# A minibinder against a Flavobacterium PIN-family toxin

## The covered surface

The surface in question was a nonpolar patch, formed where two helices met a loop, with acidic side chains around its rim. It belonged to a putative PIN-family toxin component of a toxin-antitoxin system from Flavobacterium sp., and the binder covering it was a helical protein of 76 residues.

Target sequence: MQNLIMQRSSYVLDTNIWISAIISNSFYDLAKIILDHNLKIFICPEMILELEDVLKRSKFKKYLKNTIPFYISEIQKICILEFSETKYNEAPDKDDNYLYDICIETKSILVTGDKLLLTYISNPLVITISRNDFFKLISRL

Starting binder: MDKEIMQAWLNEPDFREAAHLVKERGARRGDRAALREARRGLRRALEALARLLRLTPEEIDEAVDEAFEYLVRRAQ

Computed backbone of the complex, before any changes:
């Protein structure tokens, strides 16, 4: 992987990347990595809504060190808000189209832990990498 | 759509409640009453920000229409 290409690339982090960081008390670590390396992370309104919906579930309540509004506000400060005007309908599951659409519009790499998305090779429009590969690449910057 | 307006608006609980209403009741179930209530909720949330964002009534109307159309389109 060329380091200059990675610094010029943009990314979309699957909502589960943010949720995992929040519930494992590593939100600051993730934010610091993004800011220290000037990574371009796009987020869309649908992702914010999904984050709130998931974080409100009772099973996560005990892991939240801050309020849900705090995390939503901080994520919006870290990320660049964008909209997807076009529905491409290219995701392997239509419930994931909002991730694919913003990735296509912004020409961003999708970072996810979802095995379906990582193994879906019938649509080359969205380059998809695992969360582990993402952090490994960033560690070499 | 104006990113500065949407960024502030997304922080409003009433905006997020309206957006969830569009998705779960309006678009998925065809509930027109839910869609009307969602549009009113979007307006209430933006009106709470109108002084801070220096919005005119016309700008509020335009932003509500644009956001509502976006949310409905994305929910389908």
């Amino acid at each position: 992987m060329q380091n200059l290409i990675m610094q010029r690339s943009s990314y979309v982090l699957d909502t589960n990347i943010w949720i995992s960081a929040i519930i494992s008390n590593s939100f600051y670590d993730l934010a610091k990595i993004i800011l220290d390396h000037n990574l371009k992370i796009f987020i869309c309104p649908e992702m914010i809504l999904e984050l709130e919906d998931v974080l409100k579930r009772s099973k996560f309540k005990k892991y939240l060190k801050n309020t849900i509004p705090f995390y939503i506000s901080e994520i919006q400060k870290i990320c660049i808000l964008e909209f997807s005007e076009t529905k491409y309908n290219e995701a392997p599951d239509k419930d994931d189209n909002y991730l694919y659409d913003i990735c296509i519009e912004t020409k961003s790499i999708l970072v996810t832990g979802d095995k379906l998305l990582l193994t879906y090779i019938s649509n080359p429009l969205v380059i998809t990498i695992s969360r582990n590969d993402f952090f490994k690449l960033i560690s070499r910057l | 759509m104006d990113k500065e307006i949407m960024q502030a608006w997304l922080n409003e609980p009433d905006f997020r409640e309206a957006a969830h209403l569009v998705k779960e009741r309006g678009a998925r179930r065809g509930d027109r009453a839910a869609l009307r209530e969602a549009r009113r909720g979007l307006r209430r949330a933006l009106e709470a920000l109108a002084r801070l964002l220096r919005l005119t009534p016309e700008e509020i109307d335009e932003a509500v229409d644009e956001a509502f159309e976006y949310l409905v389109r994305r929910a389908q």

Every structure and binding outcome described here came from computational prediction, not from experiment.

The target's P45, I48, L49, I72, L81 and F83 made up the patch, while its E46, E52, E82, E85 and D101 supplied the negative charge. The binder met them with helices 1, 2 and 4. Each trial mutated the best design so far and was compared with it. Mutations always refer to the binder.

## Helix 4 and the acidic rim

Trial 1, M1->A/R74->Y, ranked far lower than the start. The binder's M1 had rested on target F83, while R74 in helix 4 had formed salt bridges with target E46 and D101 and a hydrogen bond to the T86 backbone. Tyrosine cannot supply that charge, a plausible cause, but the variant had no reliable pose to inspect.

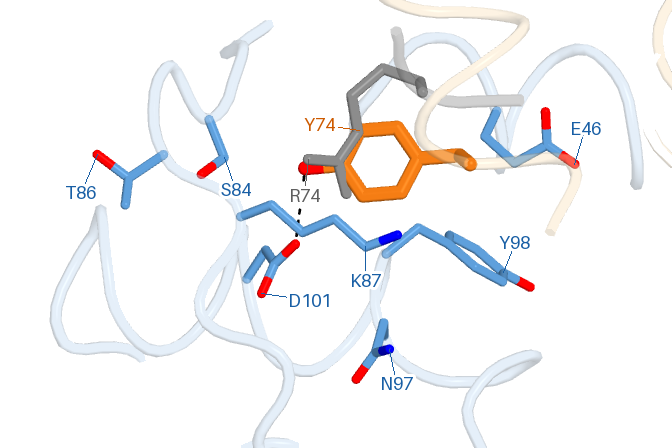
R74->Y near target E46, T86 and D101, with the old side chain gray, the new one orange and target residues blue. The close-ups each come from a single predicted structure, whose polar contacts are dashed; the text goes by what most predictions agree on, which may be fewer bonds.

In trial 2, Q7->M/Y70->F/L71->F/R74->E, predicted binding was sharply reduced, and the placement was again uncertain. Glutamate at binder position 74 would face acidic partners, and F70 lacked the hydroxyl with which Y70 had bonded to target E46. The binder's Q7 had lain against target L81, and L71 had only grazed target L49.

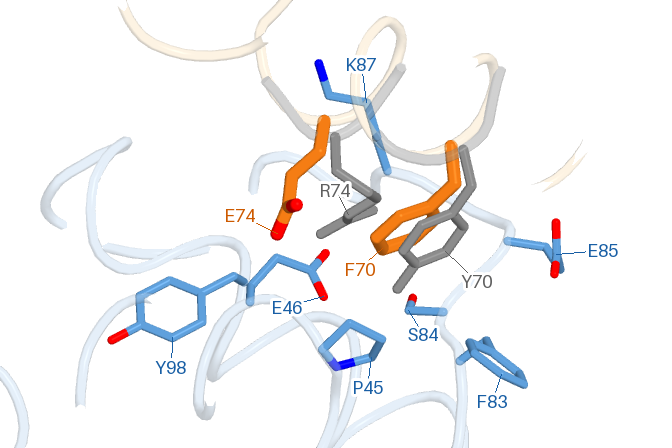
R74->E and Y70->F, overlaid on the earlier pose, near target P45, E46 and F83.

Trial 3, L10->F/R16->E/K23->I/R74->K, had a strongly negative predicted effect and gave no dependable complex. The binder's R16 had paired with target E52, so glutamate there probably brought repulsion. The other mutations enlarged L10 within the nonpolar patch, exchanged R74 for another cation and replaced K23, which had hardly reached target E50.

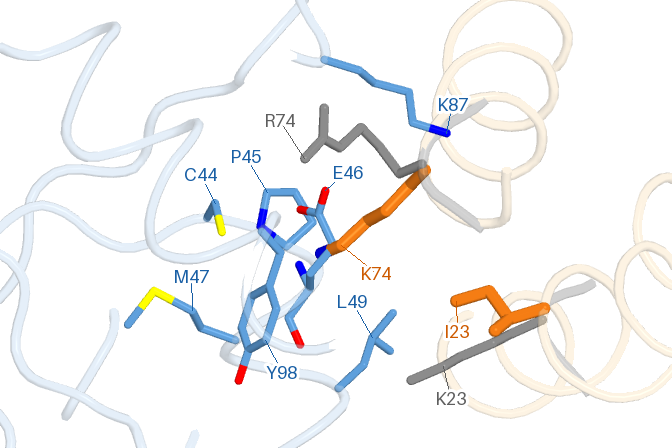
R74->K and K23->I, overlaid on the earlier pose, near target E46, L49 and K87.

With L10->P/R16->I/R73->E/Q76->M, trial 4 ranked much lower, and its pose was unresolved. Proline probably disturbed helix 1 where L10 had touched target P45, I48, Q76 and L81. The binder also gave up the charges that R16 and R73 had offered target E52 and E85. Its own Q76 had held target K87 through the backbone, which methionine could in principle still do.

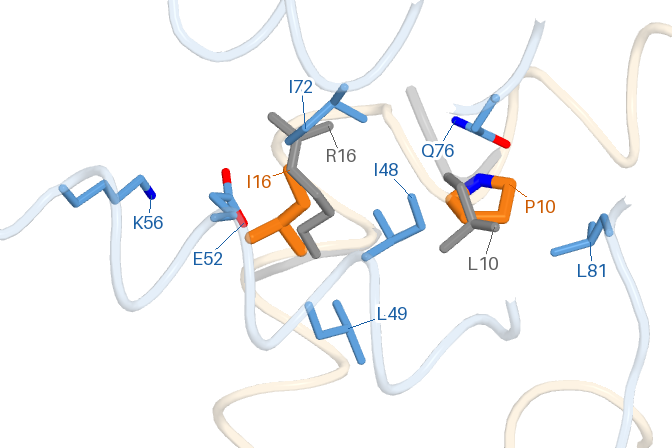
R16->I and L10->P, overlaid on the earlier pose, near target I48, E52 and L81.

Predicted binding was also greatly reduced in trial 5, Q7->L/R16->K/R73->H/R74->W. Histidine is mostly neutral and tryptophan uncharged, so the end of helix 4 presumably no longer complemented target E46, E85 and D101. Without a trustworthy pose, this could not be separated from the changes beside target L81 and E52.

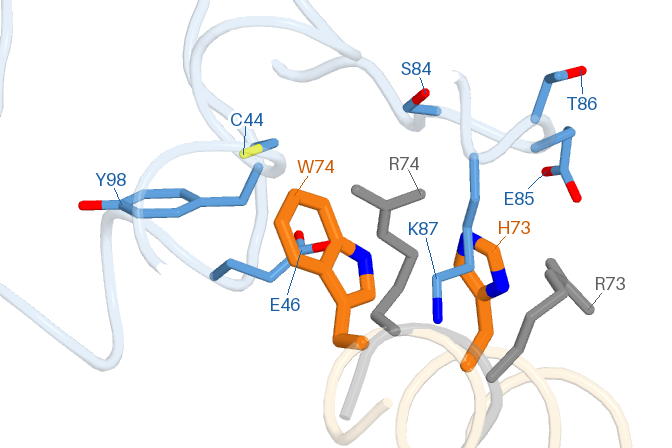
R74->W and R73->H, overlaid on the earlier pose, near target E46, E85 and K87.

## The nonpolar patch and its borders

Trial 6, N11->S/R16->D, ranked far lower, with no convincing placement. The binder's N11 had touched target S73 and hydrogen-bonded to target Q76. R16 had laid its long side chain across target L49 and I72 while pairing with E52, and a short, negative aspartate seemed unsuited to either job.

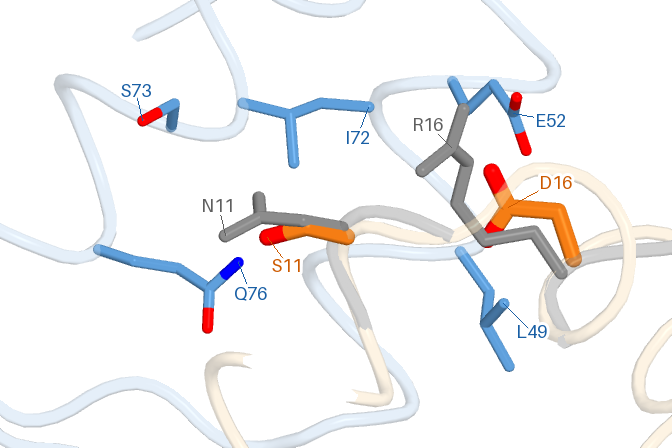
R16->D and N11->S, overlaid on the earlier pose, near target E52, S73 and Q76.

For trial 7, M6->W/Q7->N/Y70->V/R74->N, the predicted effect was strongly negative. A bulky ring replaced the binder's flexible M6 against target L81 and F83, and its neighbor Q7 was shortened. In helix 4, both side chains that had bonded to target E46 were gone. No firm pose emerged to apportion the loss.

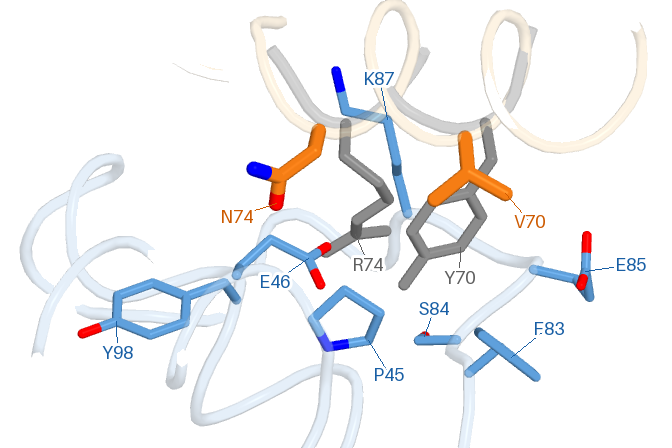
R74->N and Y70->V, overlaid on the earlier pose, near target P45, E46 and F83.

Trial 8, L10->M/Y70->I, greatly reduced predicted binding and left the pose uncertain. Both new side chains were hydrophobic, so that property alone was apparently insufficient. Methionine may have fitted less snugly between target P45, I48 and L81, and isoleucine offered neither a ring for target F83 nor a hydroxyl for E46.

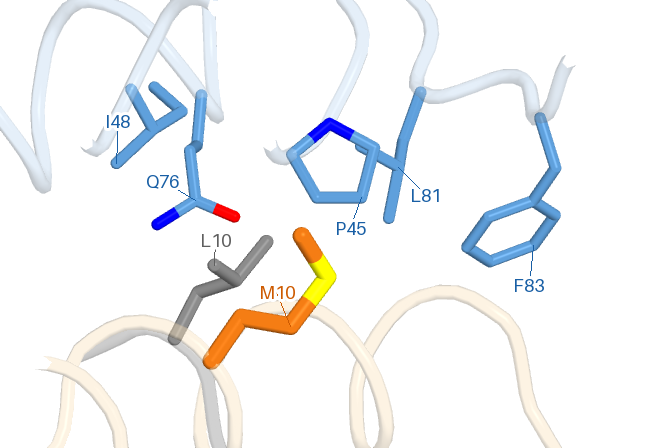
L10->M, overlaid on the earlier pose, among target P45, I48 and L81.

Q7->Y/K23->R, in trial 9, ranked much lower too. Tyrosine might have crowded the site beside target L81, whereas the binder's K23 had been marginal to the interface and the arginine kept its charge. The model could not place this variant reliably, and the old contacts explained little.

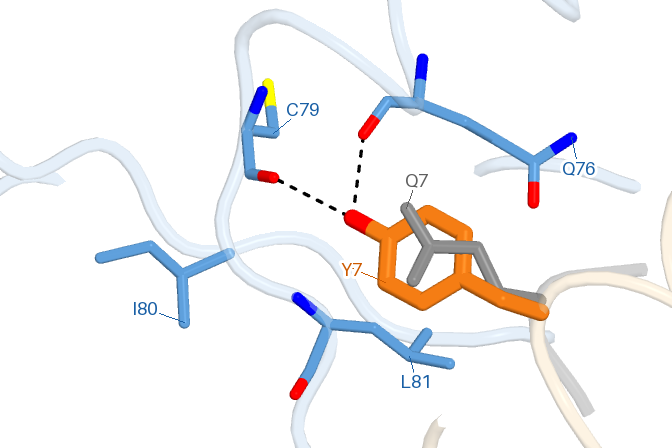
Q7->Y beside target Q76, I80 and L81.

In trial 10, R16->K/Q76->W, the predicted effect was again heavily negative, with no settled pose. Lysine kept a positive charge for target E52 but lacked arginine's reach and broad hydrogen-bonding group. Equally, a tryptophan at the binder's C-terminus could have upset the backbone contact with target K87.

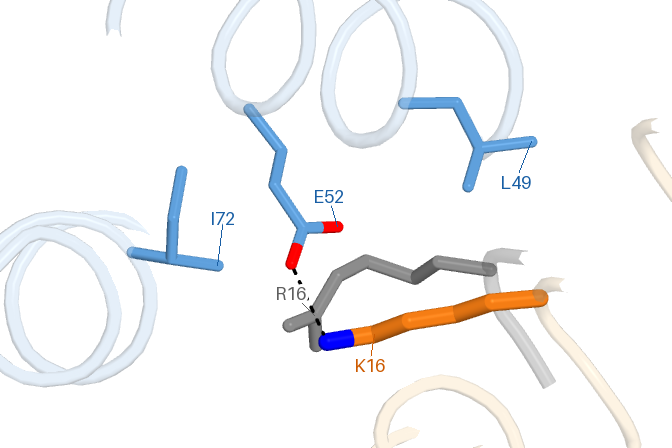
R16->K beside target L49, E52 and I72.

Trial 11, N11->Q/A27->V, improved predicted binding and became the best design so far. The binder's Q11 only brushed target S73 and Q76, giving up the hydrogen bond of N11, and position 27 stayed off the interface. Elsewhere, binder R73 gained a hydrogen bond to the target's E85 backbone. Glutamine suits a helix better than asparagine, so a steadier helix 1 was one possible explanation.

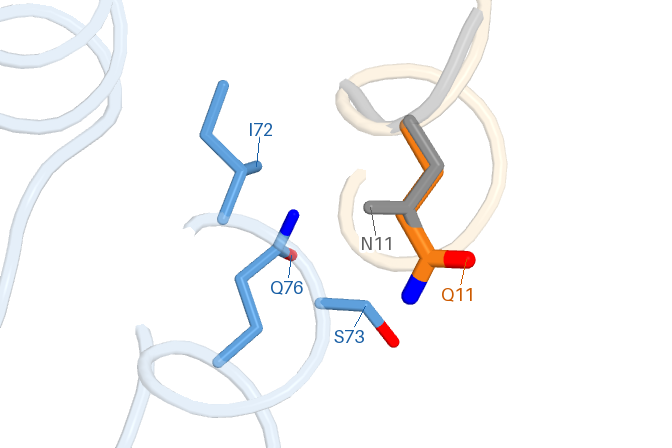
N11->Q next to target I72, S73 and Q76.

## The loop from target L81 to K87

Trial 12, K3->N/R74->K, ranked far below that new design and had no credible pose. Asparagine gave up the salt bridge from binder K3 to target E82. Lysine at 74 stayed positive, but perhaps could not span target E46, D101 and the T86 backbone as arginine had.

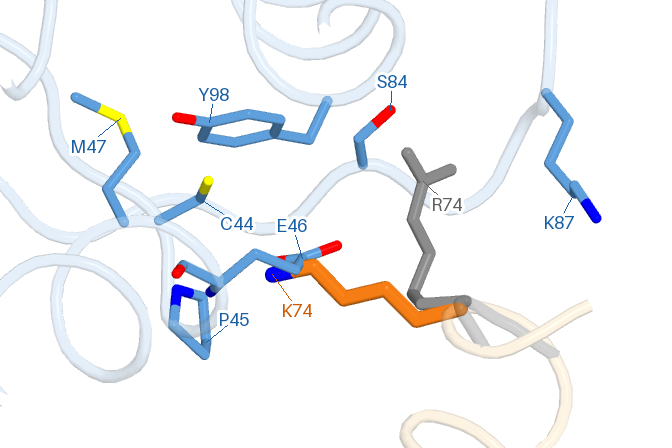
R74->K, overlaid on the earlier pose, near target E46, S84 and K87.

Trial 13, Q7->N/E24->D/A63->Q/A67->V, ranked higher, and all four mutations were carried forward. The binder's Q7 had by then been only skimming target Q76 and L81. The shorter N7 lay against L81 and hydrogen-bonded to target Q76 through both side chain and backbone.

The other three positions made no lasting target contact. Meanwhile, binder L10 lost touch with target Q76, Y70 left target P45, and R73 lost its recent bond to the E85 backbone. N7 was the visible candidate for the gain, though it was not tested alone.

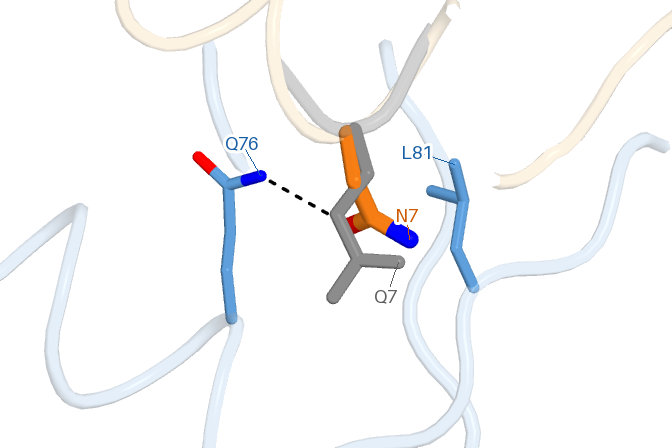
Q7->N beside target Q76 and L81.

Predicted binding was essentially unchanged in trial 14, N7->Q/A8->K, so the best design so far stood. The binder's Q7 still hydrogen-bonded to target Q76 but no longer rested on L81, and K8 found no steady partner. Binder L10 regained target Q76, while Y70 lost a bond to the target's S84 backbone. Either amide apparently served here, which weakened the case for crediting N7 alone.

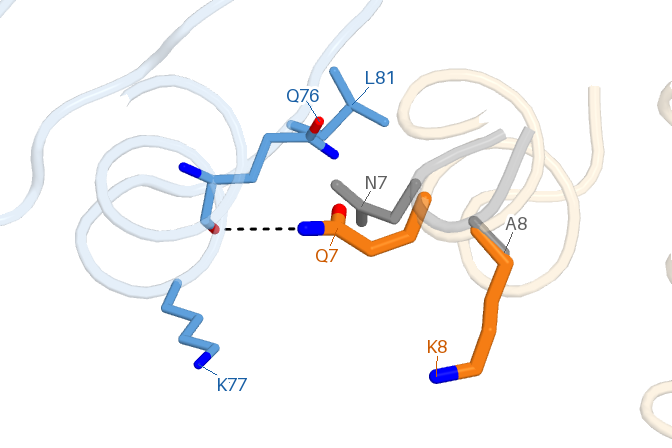
N7->Q and A8->K near target Q76, K77 and L81.

## Helix 2 and target E52

Trial 15, M6->F/R16->Y/R73->P/Q76->H, sharply reduced predicted binding. The binder's F6 added target P45 to its contacts and Y16 added I48, but the salt bridge to E52 vanished. P73 and H76 let go of target E85 and K87. Binder L10 also shifted from target P45 and L81 toward Q76. The extra aromatic packing, along with small gains at binder Q11 and Y70, seemingly could not offset these losses.

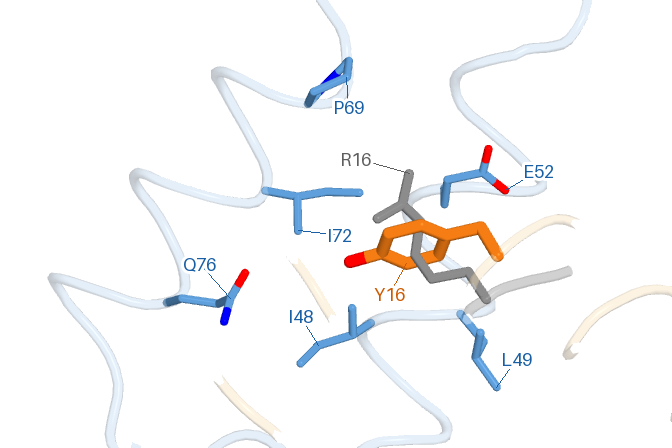
R16->Y among target I48, L49, E52 and I72.

Trial 16, N7->S/Q11->Y/R16->Y/R73->Y, ranked far lower. The binder's S7 kept hydrogen bonds to target Q76 but left L81, and Y11 bonded to target S73. Y16 traded target I72 for I48, Y73 held target K87, and M6 replaced L10 against target P45. Contacts remained plentiful, yet the salt bridges to target E52 and E85 were both missing, suggesting that charge pairing mattered.

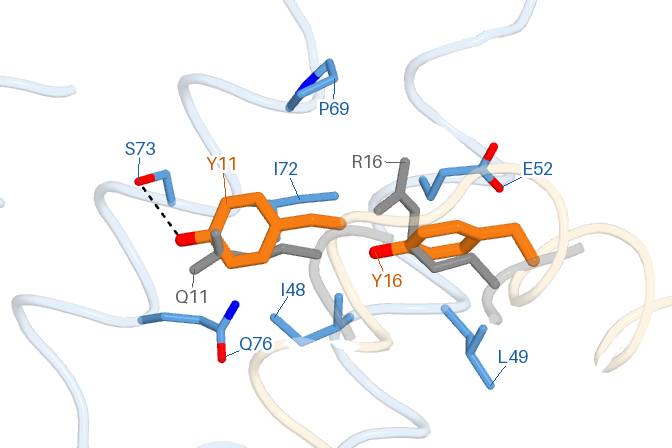
R16->Y and Q11->Y near target L49, E52 and S73.

## Helices 2 and 4, away from the target and against it

The predicted effect of trial 17, P13->Q/E62->R, was positive, making it the best design so far. Neither position touched the target steadily, before or after, and binder Y70 even lost its bond to the target's S84 backbone. The contacts therefore did not explain the gain. Removing proline may have altered the start of helix 2, or added positive charge may have suited the acidic surface.

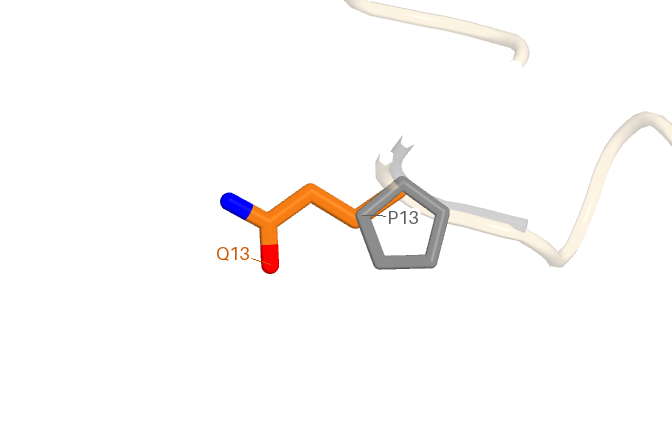
P13->Q, with no target residue near enough to be drawn.

Trial 18, Q11->Y/Y70->L, ranked much lower and could not be placed with confidence. The binder's Q11 had scarcely met target S73 and Q76, whereas Y70 had bonded to target E46 and leaned on F83 and E85. Leucine lacked both ring and hydroxyl, making it the likelier cause.

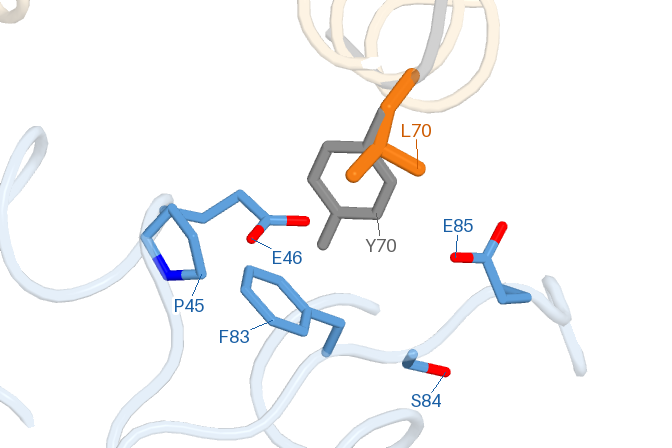
Y70->L, overlaid on the earlier pose, near target E46, F83 and E85.

In trial 19, N7->Q/Y70->W, predicted binding was greatly reduced. The binder's Q7 touched target L81 without bonding to Q76. W70 sat on target P45 and E46, losing the hydrogen bond and the contacts with F83 and E85. Although binder K3 reached target F83, R73 lost its hold on target E85 and K87, and R74 no longer packed against E46. Since N7->Q had been tolerated in trial 14, the larger ring probably displaced the end of helix 4.

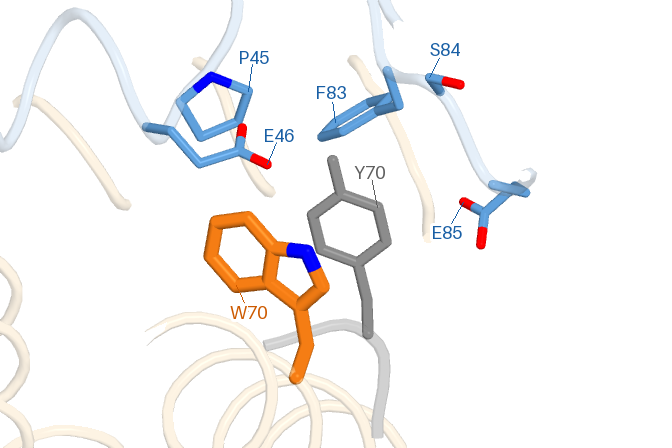
Y70->W among target P45, E46, F83 and E85.

## What this surface favored

The best design overall came from trial 17. It ranked far higher than the start, had a confidently predicted interface, and carried Q7->N/N11->Q/P13->Q/E24->D/A27->V/E62->R/A63->Q/A67->V.

Final binder: MDKEIMNAWLQEQDFREAAHLVKDRGVRRGDRAALREARRGLRRALEALARLLRLTPEEIDRQVDEVFEYLVRRAQ

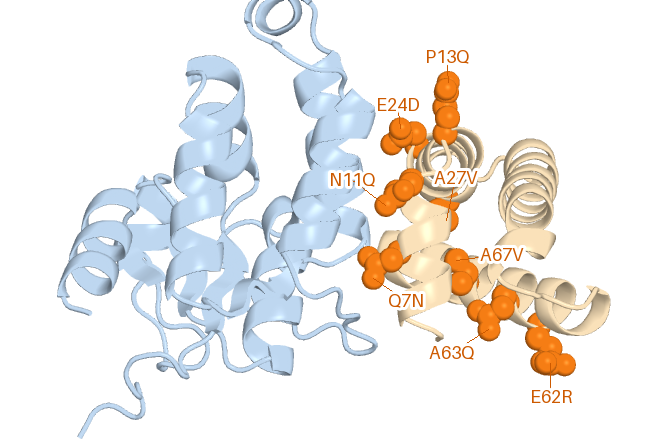
The final complex, with the target pale blue, the binder pale orange and side chains that differ from the start as orange spheres.

The predictions favored a nonpolar center ringed by positive charge. In the center, binder M1, M6, L10 and A19 covered target F83, L81, P45, I48 and L49. Around it, binder R16 paired with target E52, R73 with E85, R74 with E46 and D101, and K3 with E82, while H20 hydrogen-bonded to E52. Binder position 70 favored tyrosine, with a ring for target F83 and a hydroxyl for E46, and position 7 suited an amide able to bond to target Q76.

Every variant that replaced binder L10, R16, Y70, R73 or R74 ranked far lower, even with lookalike residues, although each carried other mutations too. The predictions thus favored keeping those side chains, avoiding acidic or bulky aromatic replacements for the arginines and prolines at the contact positions, and seeking gains at the edge of the interface and beyond it.